Researcher: A surface of strands and loops that mixes nonpolar and charged side chains poses a chemical problem: how does a binder cover the greasy parts without leaving charges cut off from water? Our target is a lipoyl-binding domain-containing protein from Paucilactobacillus.

Its sequence is: MNEQQLKQLITDLAALDFVHAKIKLDDFELELERPDTTSQFTQQKQTRGDVIVVKSPMIGIFHVNEAPLQVGQRVETGMTVGQIESMKLFNEVTSPASGIVERVLCEDGQTVEYDQPLIEIREGA

The starting binder, a 115-residue nanobody, is: QVQLVESGGALVQPGGSLRLSCAASGFTLRWYKTRWYRQAPGKEREWVAGMLAGNGSTSYEDSVKGRFTISRDDARNTVYLQMNSLKPEDTAVYYCNVDLSGGYWGQGTQVTVSS

A model of the two together, with the target as the first chain:
Amino acid sequence: MNEQQLKQLITDLAALDFVHAKIKLDDFELELERPDTTSQFTQQKQTRGDVIVVKSPMIGIFHVNEAPLQVGQRVETGMTVGQIESMKLFNEVTSPASGIVERVLCEDGQTVEYDQPLIEIREGA
Amino acid sequence: QVQLVESGGALVQPGGSLRLSCAASGFTLRWYKTRWYRQAPGKEREWVAGMLAGNGSTSYEDSVKGRFTISRDDARNTVYLQMNSLKPEDTAVYYCNVDLSGGYWGQGTQVTVSS
């Protein structure tokens, strides 16, 4: 097995939806592991509120707050989550809902597109 | 509000074809990994097909390779599962899944393949 074949195998395996996989061929062994999203979904669906995705209103450069939002932080409706700098405008991005930050999807200074997700909020937590 | 709605499930004869749709609202699909799962009566939910974010590489469970095709229409914010050469063992509720907030599921659409 050459390097190109191994890269293709890893790419193919990474596209599969498994938590833990072990592949053994004669003198080759590969073991992969990732977070179990299936179990979390089942539990979350029964016990957690809706997800709100805060999206970029325009193409530009994302700027974090002076105190950047972190996973697990509570936000309130209207709270600033960052700004989008464009050649013509600075746009403050605010949370449309109250809840808990579940993921932060963009870094400070990152170029973003229209509708690109910035953070994910679990409403009502 | 994030929402996923599957449609297109039906009763078909063996050898037939169906196209399932999963329409998303509240977010843009192309930024997320998308997957189809299915659950037959009395069995655990199993992965069928996946598509990575962006111009996404596709992948398929061995028993559906060459028969099923996952695709995405970014203008309609919808992911599809084209199912050809359907077999009775393909009978299941089919679910769309998106890697948003640790995983988000639709309500499912029933596919029944019966002679």
């Amino acid at each position: 097995m050459n390097e190109q074949q191994l890269k293709q195998l890893i790419t193919d395996l990474a596209a599969l939806d498994f938590v833990h996989a072990k592949i053994k061929l004669d003198d080759f062994e590969l073991e992969l592991e990732r977070p179990d999203t299936t179990s979390q979904f089942t539990q979350q669906k029964q016990t957690r509120g809706d997800v709100i995705v805060v999206k970029s209103p325009m193409i530009g450069i994302f700027h974090v707050n002076e105190a950047p939002l972190q996973v697990g932080q509570r936000v309130e409706t209207g709270m600033t989550v960052g700004q989008i700098e464009s050649m013509k405008l600075f746009n403050e991005v605010t949370s449309p809902a109250s809840g808990i930050v579940e993921r932060v999807l963009c870094e400070d200074g990152q170029t973003v597109e229209y509708d690109q997700p910035l953070i994910e909020i679990r409403e009502g937590a | 509000q994030v929402q996923l709605v599957e449609s297109g499930g039906a009763l078909v004869q063996p050898g037939g074809s169906l196209r399932l749709s999963c329409a998303a609202s509240g977010f843009t699909l192309r930024w997320y990994k998308t997957r189809w799962y299915r659950q037959a009566p009395g069995k655990e939910r199993e992965w069928v097909a996946g598509m990575l974010a962006g111009n996404g590489s596709t992948s398929y469970e061995d028993s559906v390779k060459g028969r099923f095709t996952i695709s995405r229409d970014d203008a309609r914010n919808t992911v599809y599962l084209q199912m050809n050469s359907l077999k009775p063992e393909d009978t299941a509720v089919y679910y769309c899944n998106v890697d948003l907030s640790g995983g988000y599921w639709g309500q499912g659409t029933q596919v029944t393949v019966s002679s």

Modeller: All structures and binding outcomes here come from computation, and none is measured. Numbering runs sequentially along each chain, without an antibody scheme. Every mutation is in the binder, and each mutant is compared with the template, the best design so far.

Researcher: Does S101A, in CDR3, loosen the binder's hold on the target?

Modeller: Yes, the predicted hold is reduced, so the template stays. Alanine removes a hydroxyl that could form hydrogen bonds, but neither the starting design nor this mutant can be placed reliably on the target, so I cannot point to a lost partner.

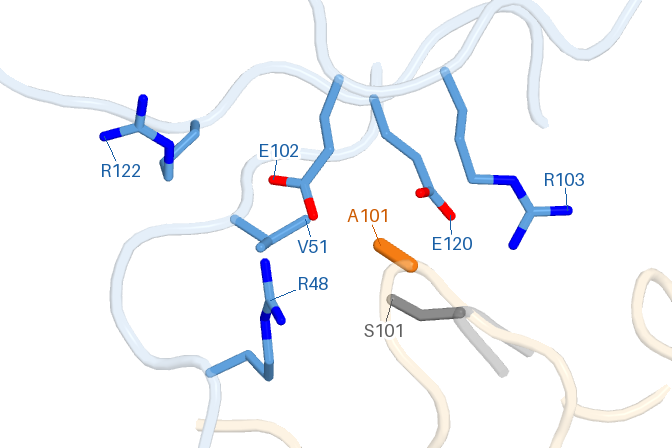
S101A is shown with target R48, V51, E102, R103, E120 and R122, with the old side chain gray, the new one orange and target residues blue. These views use one predicted model apiece and draw its polar contacts as dashes; the description keeps to bonds found in a majority of the models.

Researcher: Do W31S and K33L, both in CDR1, compromise recognition of the target?

Modeller: Yes, modelled recognition is compromised, and the pair is dropped. A large aromatic becomes small and polar, while a positive charge becomes nonpolar. With no dependable binding geometry and two mutations at once, neither can take the blame.

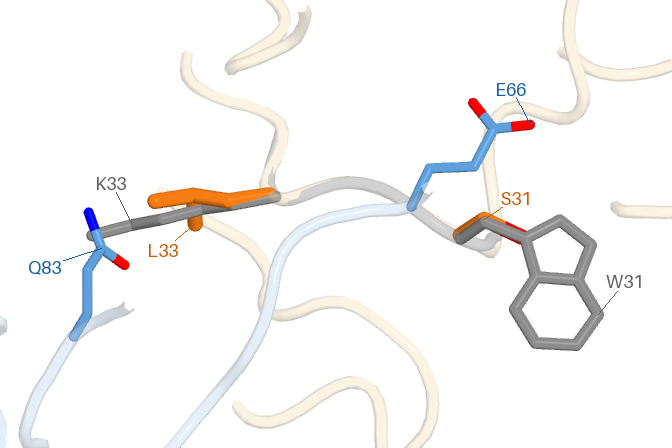
W31S and K33L are shown with target E66 and Q83, the old binder laid onto the new pose.

Researcher: Would the G102T mutant bind more weakly than the template, or more strongly?

Modeller: More weakly, according to the prediction. A branched threonine in place of glycine may restrict the shapes CDR3 can adopt, but there are no trustworthy contacts to support that inference.

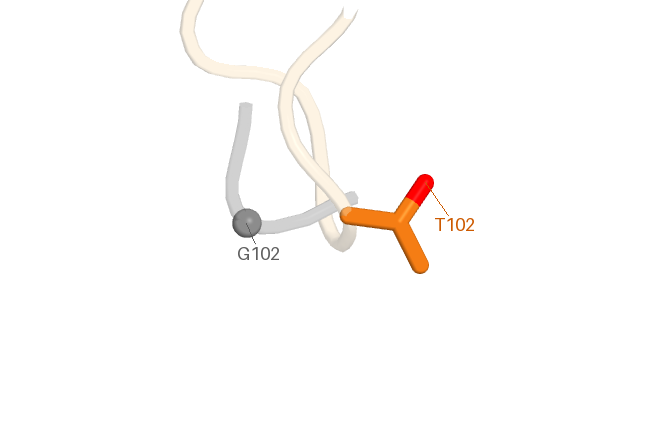
G102T is shown with the old binder laid onto the new pose and no target residue close enough to draw.

Researcher: Is binding lower or higher after L100A with S101A?

Modeller: Predicted binding is lower. CDR3 gives up both nonpolar bulk and a hydroxyl, and the binder's placement remains uncertain. Since S101A alone is already unfavorable, this says little about L100A itself.

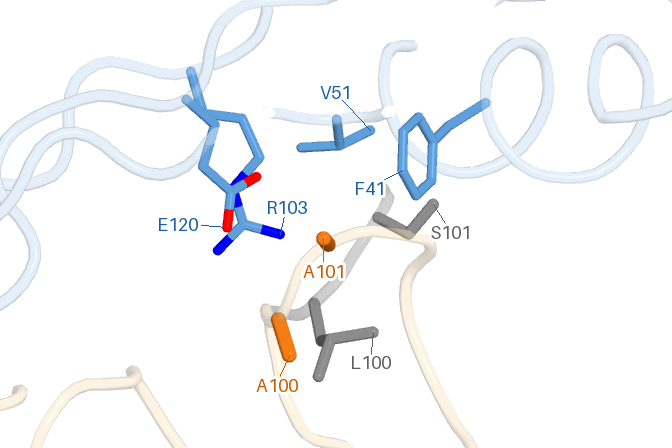
L100A and S101A are shown with target F41, V51, R103 and E120, the old binder laid onto the new pose.

Researcher: What happens to binding when the binder carries Y32V and L100K?

Modeller: It is expected to deteriorate. CDR1 loses an aromatic ring and its hydroxyl, while CDR3 gains a positive charge. No credible arrangement of the complex emerges to show which change matters.

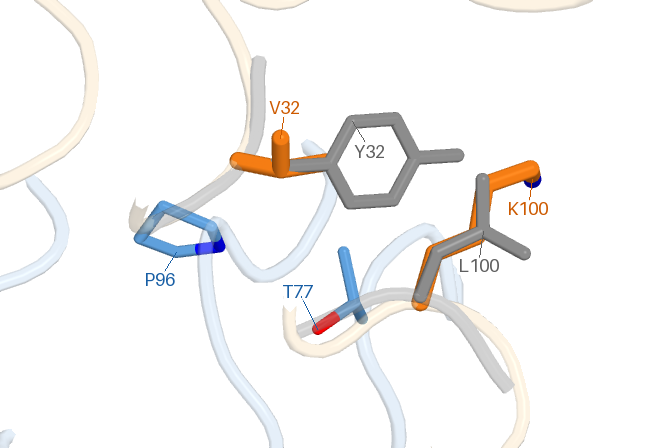
Y32V and L100K are shown with target T77 and P96, the old binder laid onto the new pose.

Researcher: Does L100D reduce how well the binder holds on?

Modeller: Yes, the computed hold is reduced, and the starting design remains the template. Here position 100 changes alone, from nonpolar to acidic. That suggests leucine suits it better, although the pose is too uncertain to say why.

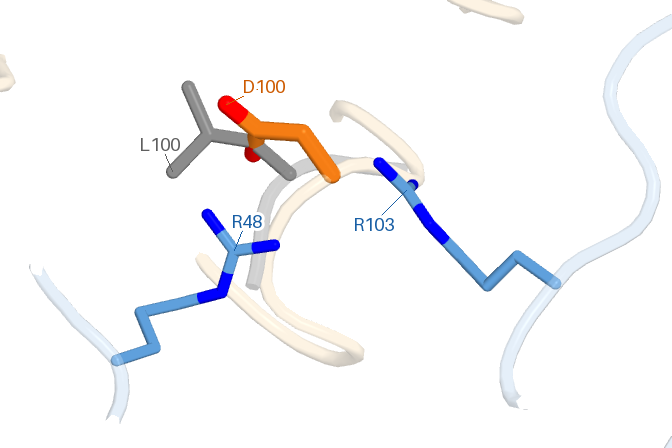
L100D is shown with target R48 and R103, the old binder laid onto the new pose.

Researcher: Does K33E, in CDR1, compromise recognition?

Modeller: No, predicted recognition improves, and this mutant becomes the template. The binder now settles into a defined pose, yet its E33 has no consistent target partner, so direct contacts don't explain the gain. Reversing the charge might alter the loop's shape or the longer-range electrostatics.

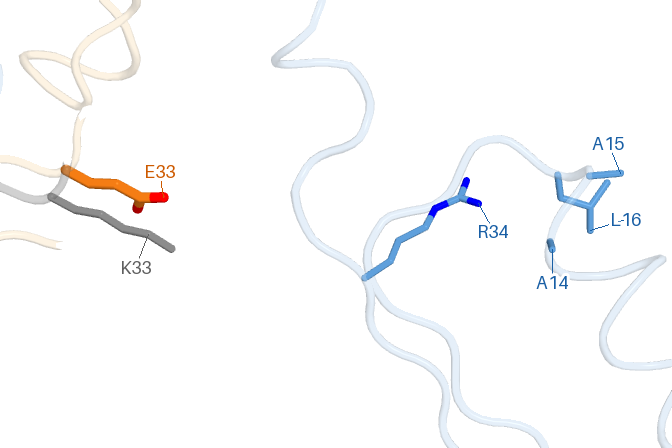
K33E is shown with target A14, A15, L16 and R34.

Researcher: Would a mutant with S101A and Y104F, both in CDR3, bind more weakly than this template, or more strongly?

Modeller: More strongly, the prediction says, and both are carried forward. Binder S101 rests against target V51 and hydrogen bonds to target E102 and E120. A101 loses those side-chain bonds, but lies against V51 and E102 and keeps a backbone hydrogen bond to E120. Binder Y104 also touches V51, whereas F104 has no stable contact at this stage, and the pose shifts. S101A alone is unfavorable in the starting design, so the gain could come from Y104F, the combination or the new background.

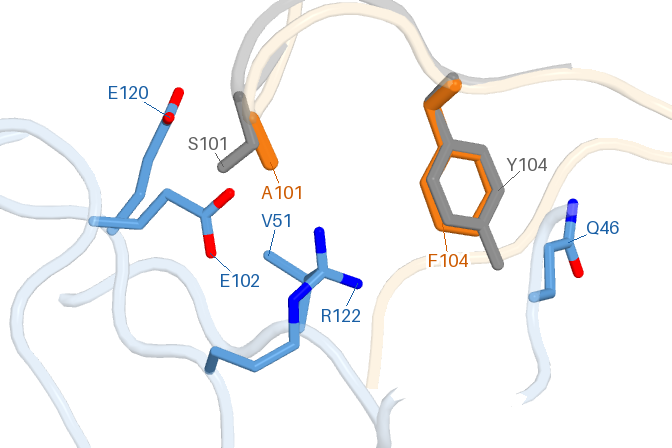
S101A and Y104F are shown with target Q46, V51, E102, E120 and R122, the old binder laid onto the new pose.

Researcher: Is binding lower or higher after L100N?

Modeller: Far lower in the prediction, so leucine stays. Binder L100 nestles against target V51 and E120, and with asparagine the defined pose disappears. The two side chains are similar in size, which suggests that a polar amide is a poor substitute for hydrocarbon beside that valine.

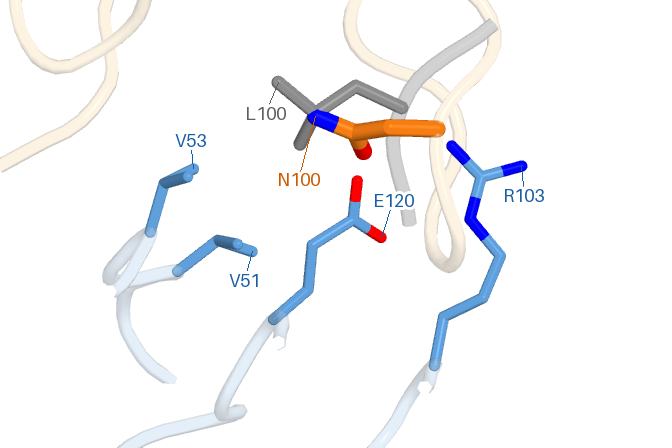
L100N is laid onto the template's pose, with target V51, V53, R103 and E120.

Researcher: What happens to binding with F27V and W31I in CDR1?

Modeller: It is predicted to deteriorate sharply. In the template, binder F27 leans on target V53, while binder W31 lies across target E113, Q116 and P117. With smaller branched side chains, the binder has no reliable placement. Lost aromatic surface is a plausible cause, but this pair cannot separate the two positions.

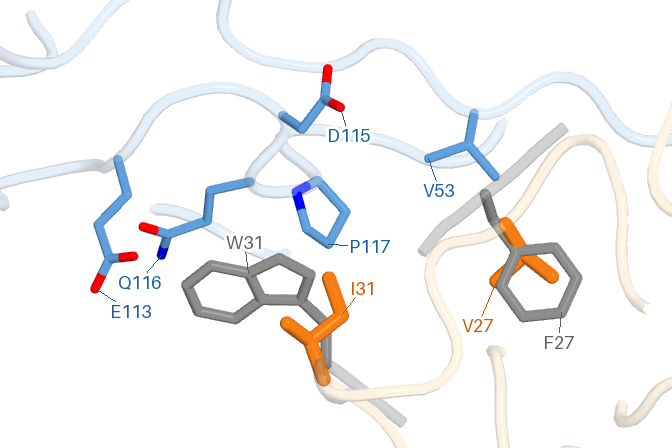
F27V and W31I are laid onto the template's pose, with target V53, E113, D115, Q116 and P117.

Researcher: Does W31R loosen the hold on the target?

Modeller: Yes, the modelled hold is greatly reduced. Arginine could in principle pair with target E113, but no convincing pose remains. A complementary charge apparently cannot replace the broad ring that covers target E113, Q116 and P117.

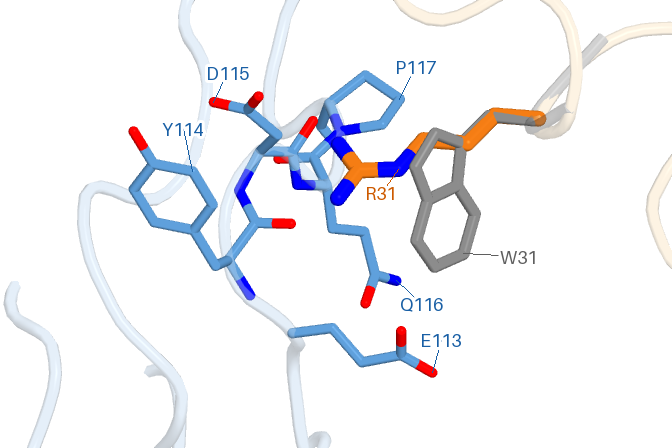
W31R is laid onto the template's pose, with target E113, Y114, D115, Q116 and P117.

Researcher: Do W31A and F104T compromise recognition?

Modeller: Yes, predicted recognition is severely compromised, and the pose becomes uncertain. Alanine removes the ring that meets the target loop around P117, while threonine replaces a CDR3 aromatic with no persistent contact in this template. I suspect W31A, though F104T may contribute.

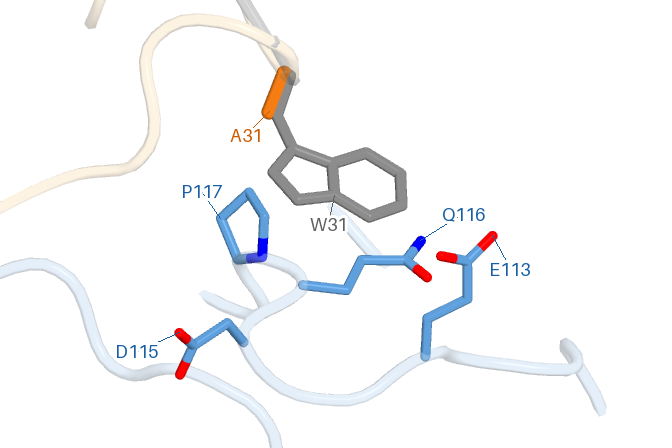
W31A is laid onto the template's pose, with target E113, D115, Q116 and P117.

Researcher: Would a mutant with W31I alone bind more weakly or more strongly?

Modeller: Far more weakly, as modelled, so the template keeps W31. This mutation is enough to unsettle the pose without F27V. Being nonpolar seems insufficient: the surface formed by target E113, Q116 and P117 probably suits a wide, flat ring, and tryptophan commonly stacks well against proline.

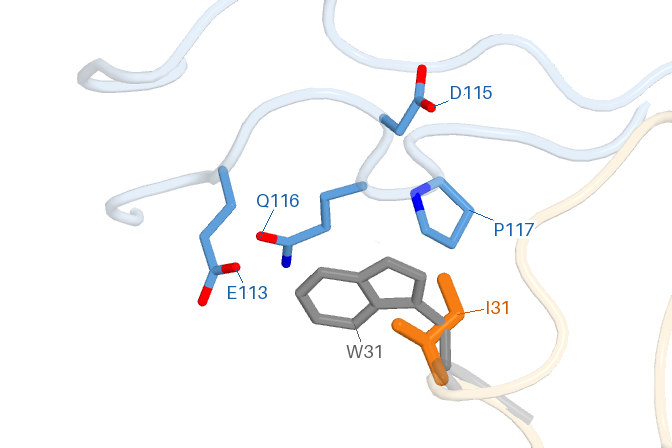
W31I is laid onto the template's pose, with target E113, D115, Q116 and P117.

Researcher: Is binding lower or higher after T28S, in CDR1?

Modeller: Computed binding is higher, and S28 joins the template. Threonine only grazes target D115, whereas serine hydrogen bonds to it in a shifted pose. Removing the methyl group may give the hydroxyl more freedom to face the carboxylate.

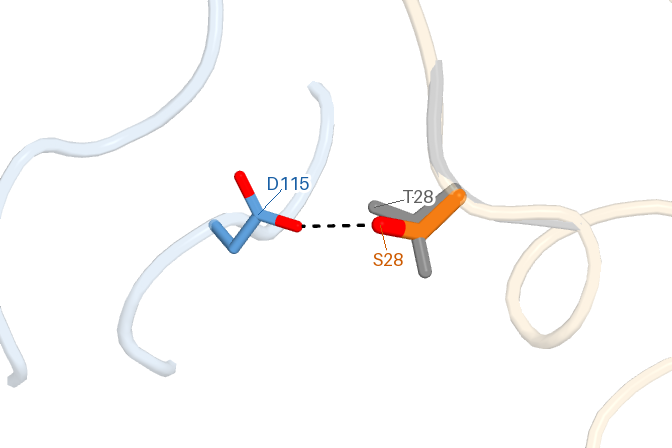
T28S is shown with target D115, the old binder laid onto the new pose.

Researcher: What happens to binding when CDR2 carries G54L?

Modeller: It is expected to stay about level, and the mutation is not kept. Neither glycine nor leucine engages the target consistently here, so the added bulk presumably has nothing to cover. Elsewhere, binder A101 picks up contact with target E102 again, without a clear benefit.

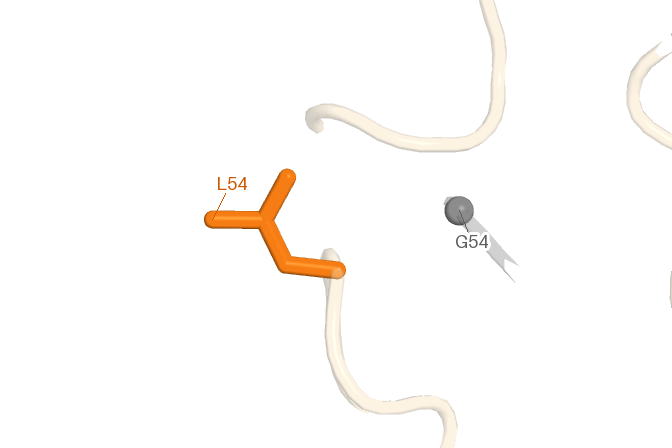
G54L is shown with no target residue close enough to draw.

Researcher: Do L29F in CDR1 and L52E in CDR2 reduce the binder's hold?

Modeller: No, the predicted hold becomes firmer, and both enter the template. Neither position has a lasting target contact before or after. The binder shifts, and its F27 loses contact with target V53. The contacts don't explain this gain, and neither mutation can be credited alone.

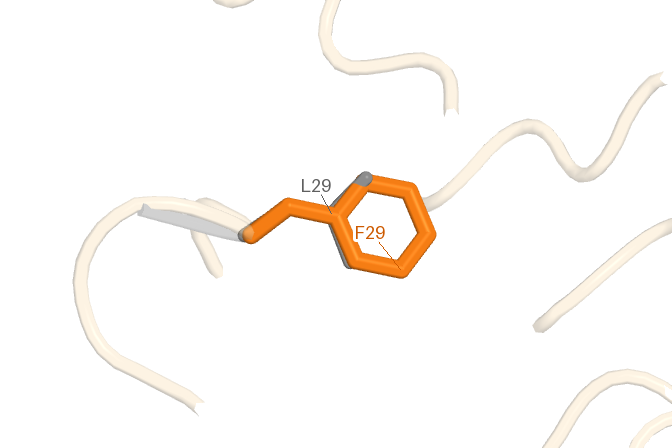
L29F is shown with the old binder laid onto the new pose and no target residue close enough to draw.

Researcher: Does W31K compromise recognition in this template?

Modeller: Yes, modelled recognition suffers badly. Binder W31 still covers target E113, Q116 and P117, and lysine leaves no dependable pose. As with arginine and isoleucine, the missing ring is the likeliest explanation.

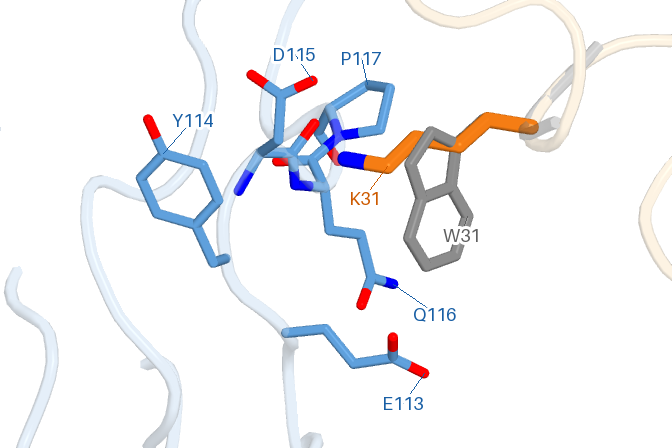
W31K is laid onto the template's pose, with target E113, Y114, D115, Q116 and P117.

Researcher: Would the CDR3 mutant D99N bind more weakly or more strongly?

Modeller: Much more weakly, by prediction, so aspartate stays. Binder D99 has a backbone hydrogen bond with target R103, and the mutant loses its defined placement. Asparagine keeps roughly the same shape but removes the charge, which may help attract R103 or organize CDR3. The hydrogen bond alone doesn't explain so large a loss.

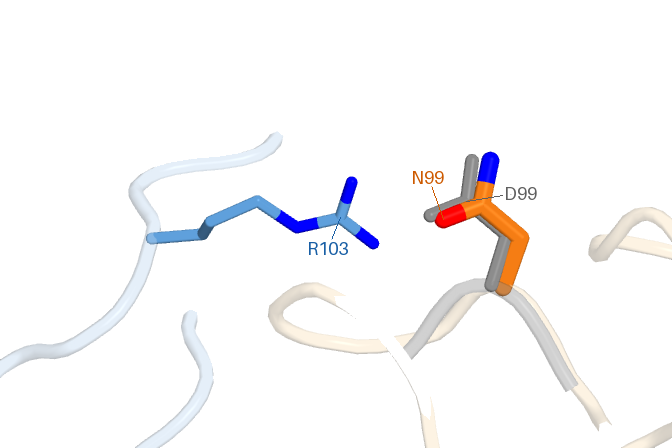
D99N is laid onto the template's pose, with target R103.

Researcher: Is binding lower or higher after R30K in CDR1 with L100Y in CDR3?

Modeller: Predicted binding is far lower, and neither is kept. Binder R30 forms a salt bridge with target E113, and binder L100 fits against target V51, V53 and E120. The mutant cannot be placed reliably. Lysine keeps the charge but changes reach and geometry, while tyrosine may be too bulky, so either or both could be responsible.

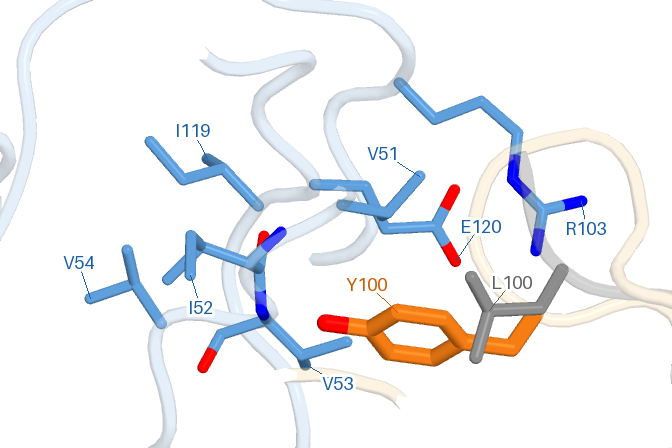
L100Y is laid onto the template's pose, with target V51, I52, V53, V54, R103, I119 and E120.

Researcher: Which design comes out best overall?

Modeller: The one carrying T28S, L29F, K33E, L52E, S101A and Y104F. Its predicted binding is far better than the starting design's, with moderate confidence in the interface.

Its sequence is: QVQLVESGGALVQPGGSLRLSCAASGFSFRWYETRWYRQAPGKEREWVAGMEAGNGSTSYEDSVKGRFTISRDDARNTVYLQMNSLKPEDTAVYYCNVDLAGGFWGQGTQVTVSS

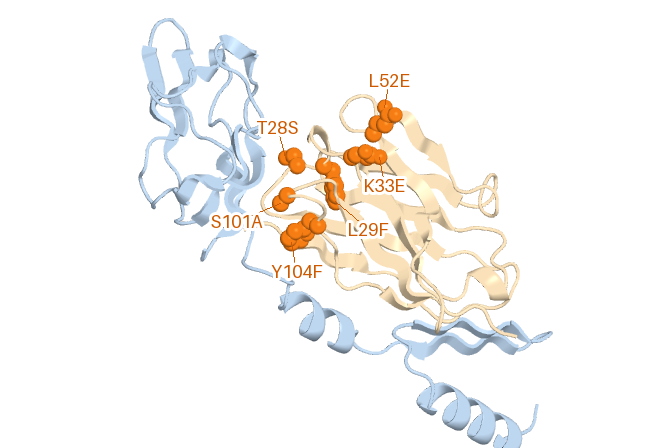
The whole final complex is shown with the target pale blue, the binder pale orange and side chains that differ from the start as orange spheres.

Researcher: So what does this target want from a binder?

Modeller: The predictions favor two areas of close packing supported by polar bonds. In CDR1, they favor tryptophan at 31 against target E113, Q116 and P117, and a small hydroxyl side chain at 28 for target D115. Binder R30 pairs with target E113, and binder Y32 touches target P117 and hydrogen bonds to target E120, though neither binder residue is mutated alone.

In CDR3, they favor aspartate at 99 by target R103 and a medium-sized nonpolar leucine at 100 against target V51, V53 and E120. Binder A101, with its backbone bond to E120, also meets V51, as does binder F104 in the final pose. The binder's framework adds Q1 against target D50, and V2 both touches target V51 and bonds to it backbone to backbone.

The predictions also favor glutamate at binder position 33 and the F29 and E52 pair, perhaps through indirect effects. They argue against trading the binder's W31 ring for a charged or aliphatic side chain, neutralizing its D99, or making its position 100 polar.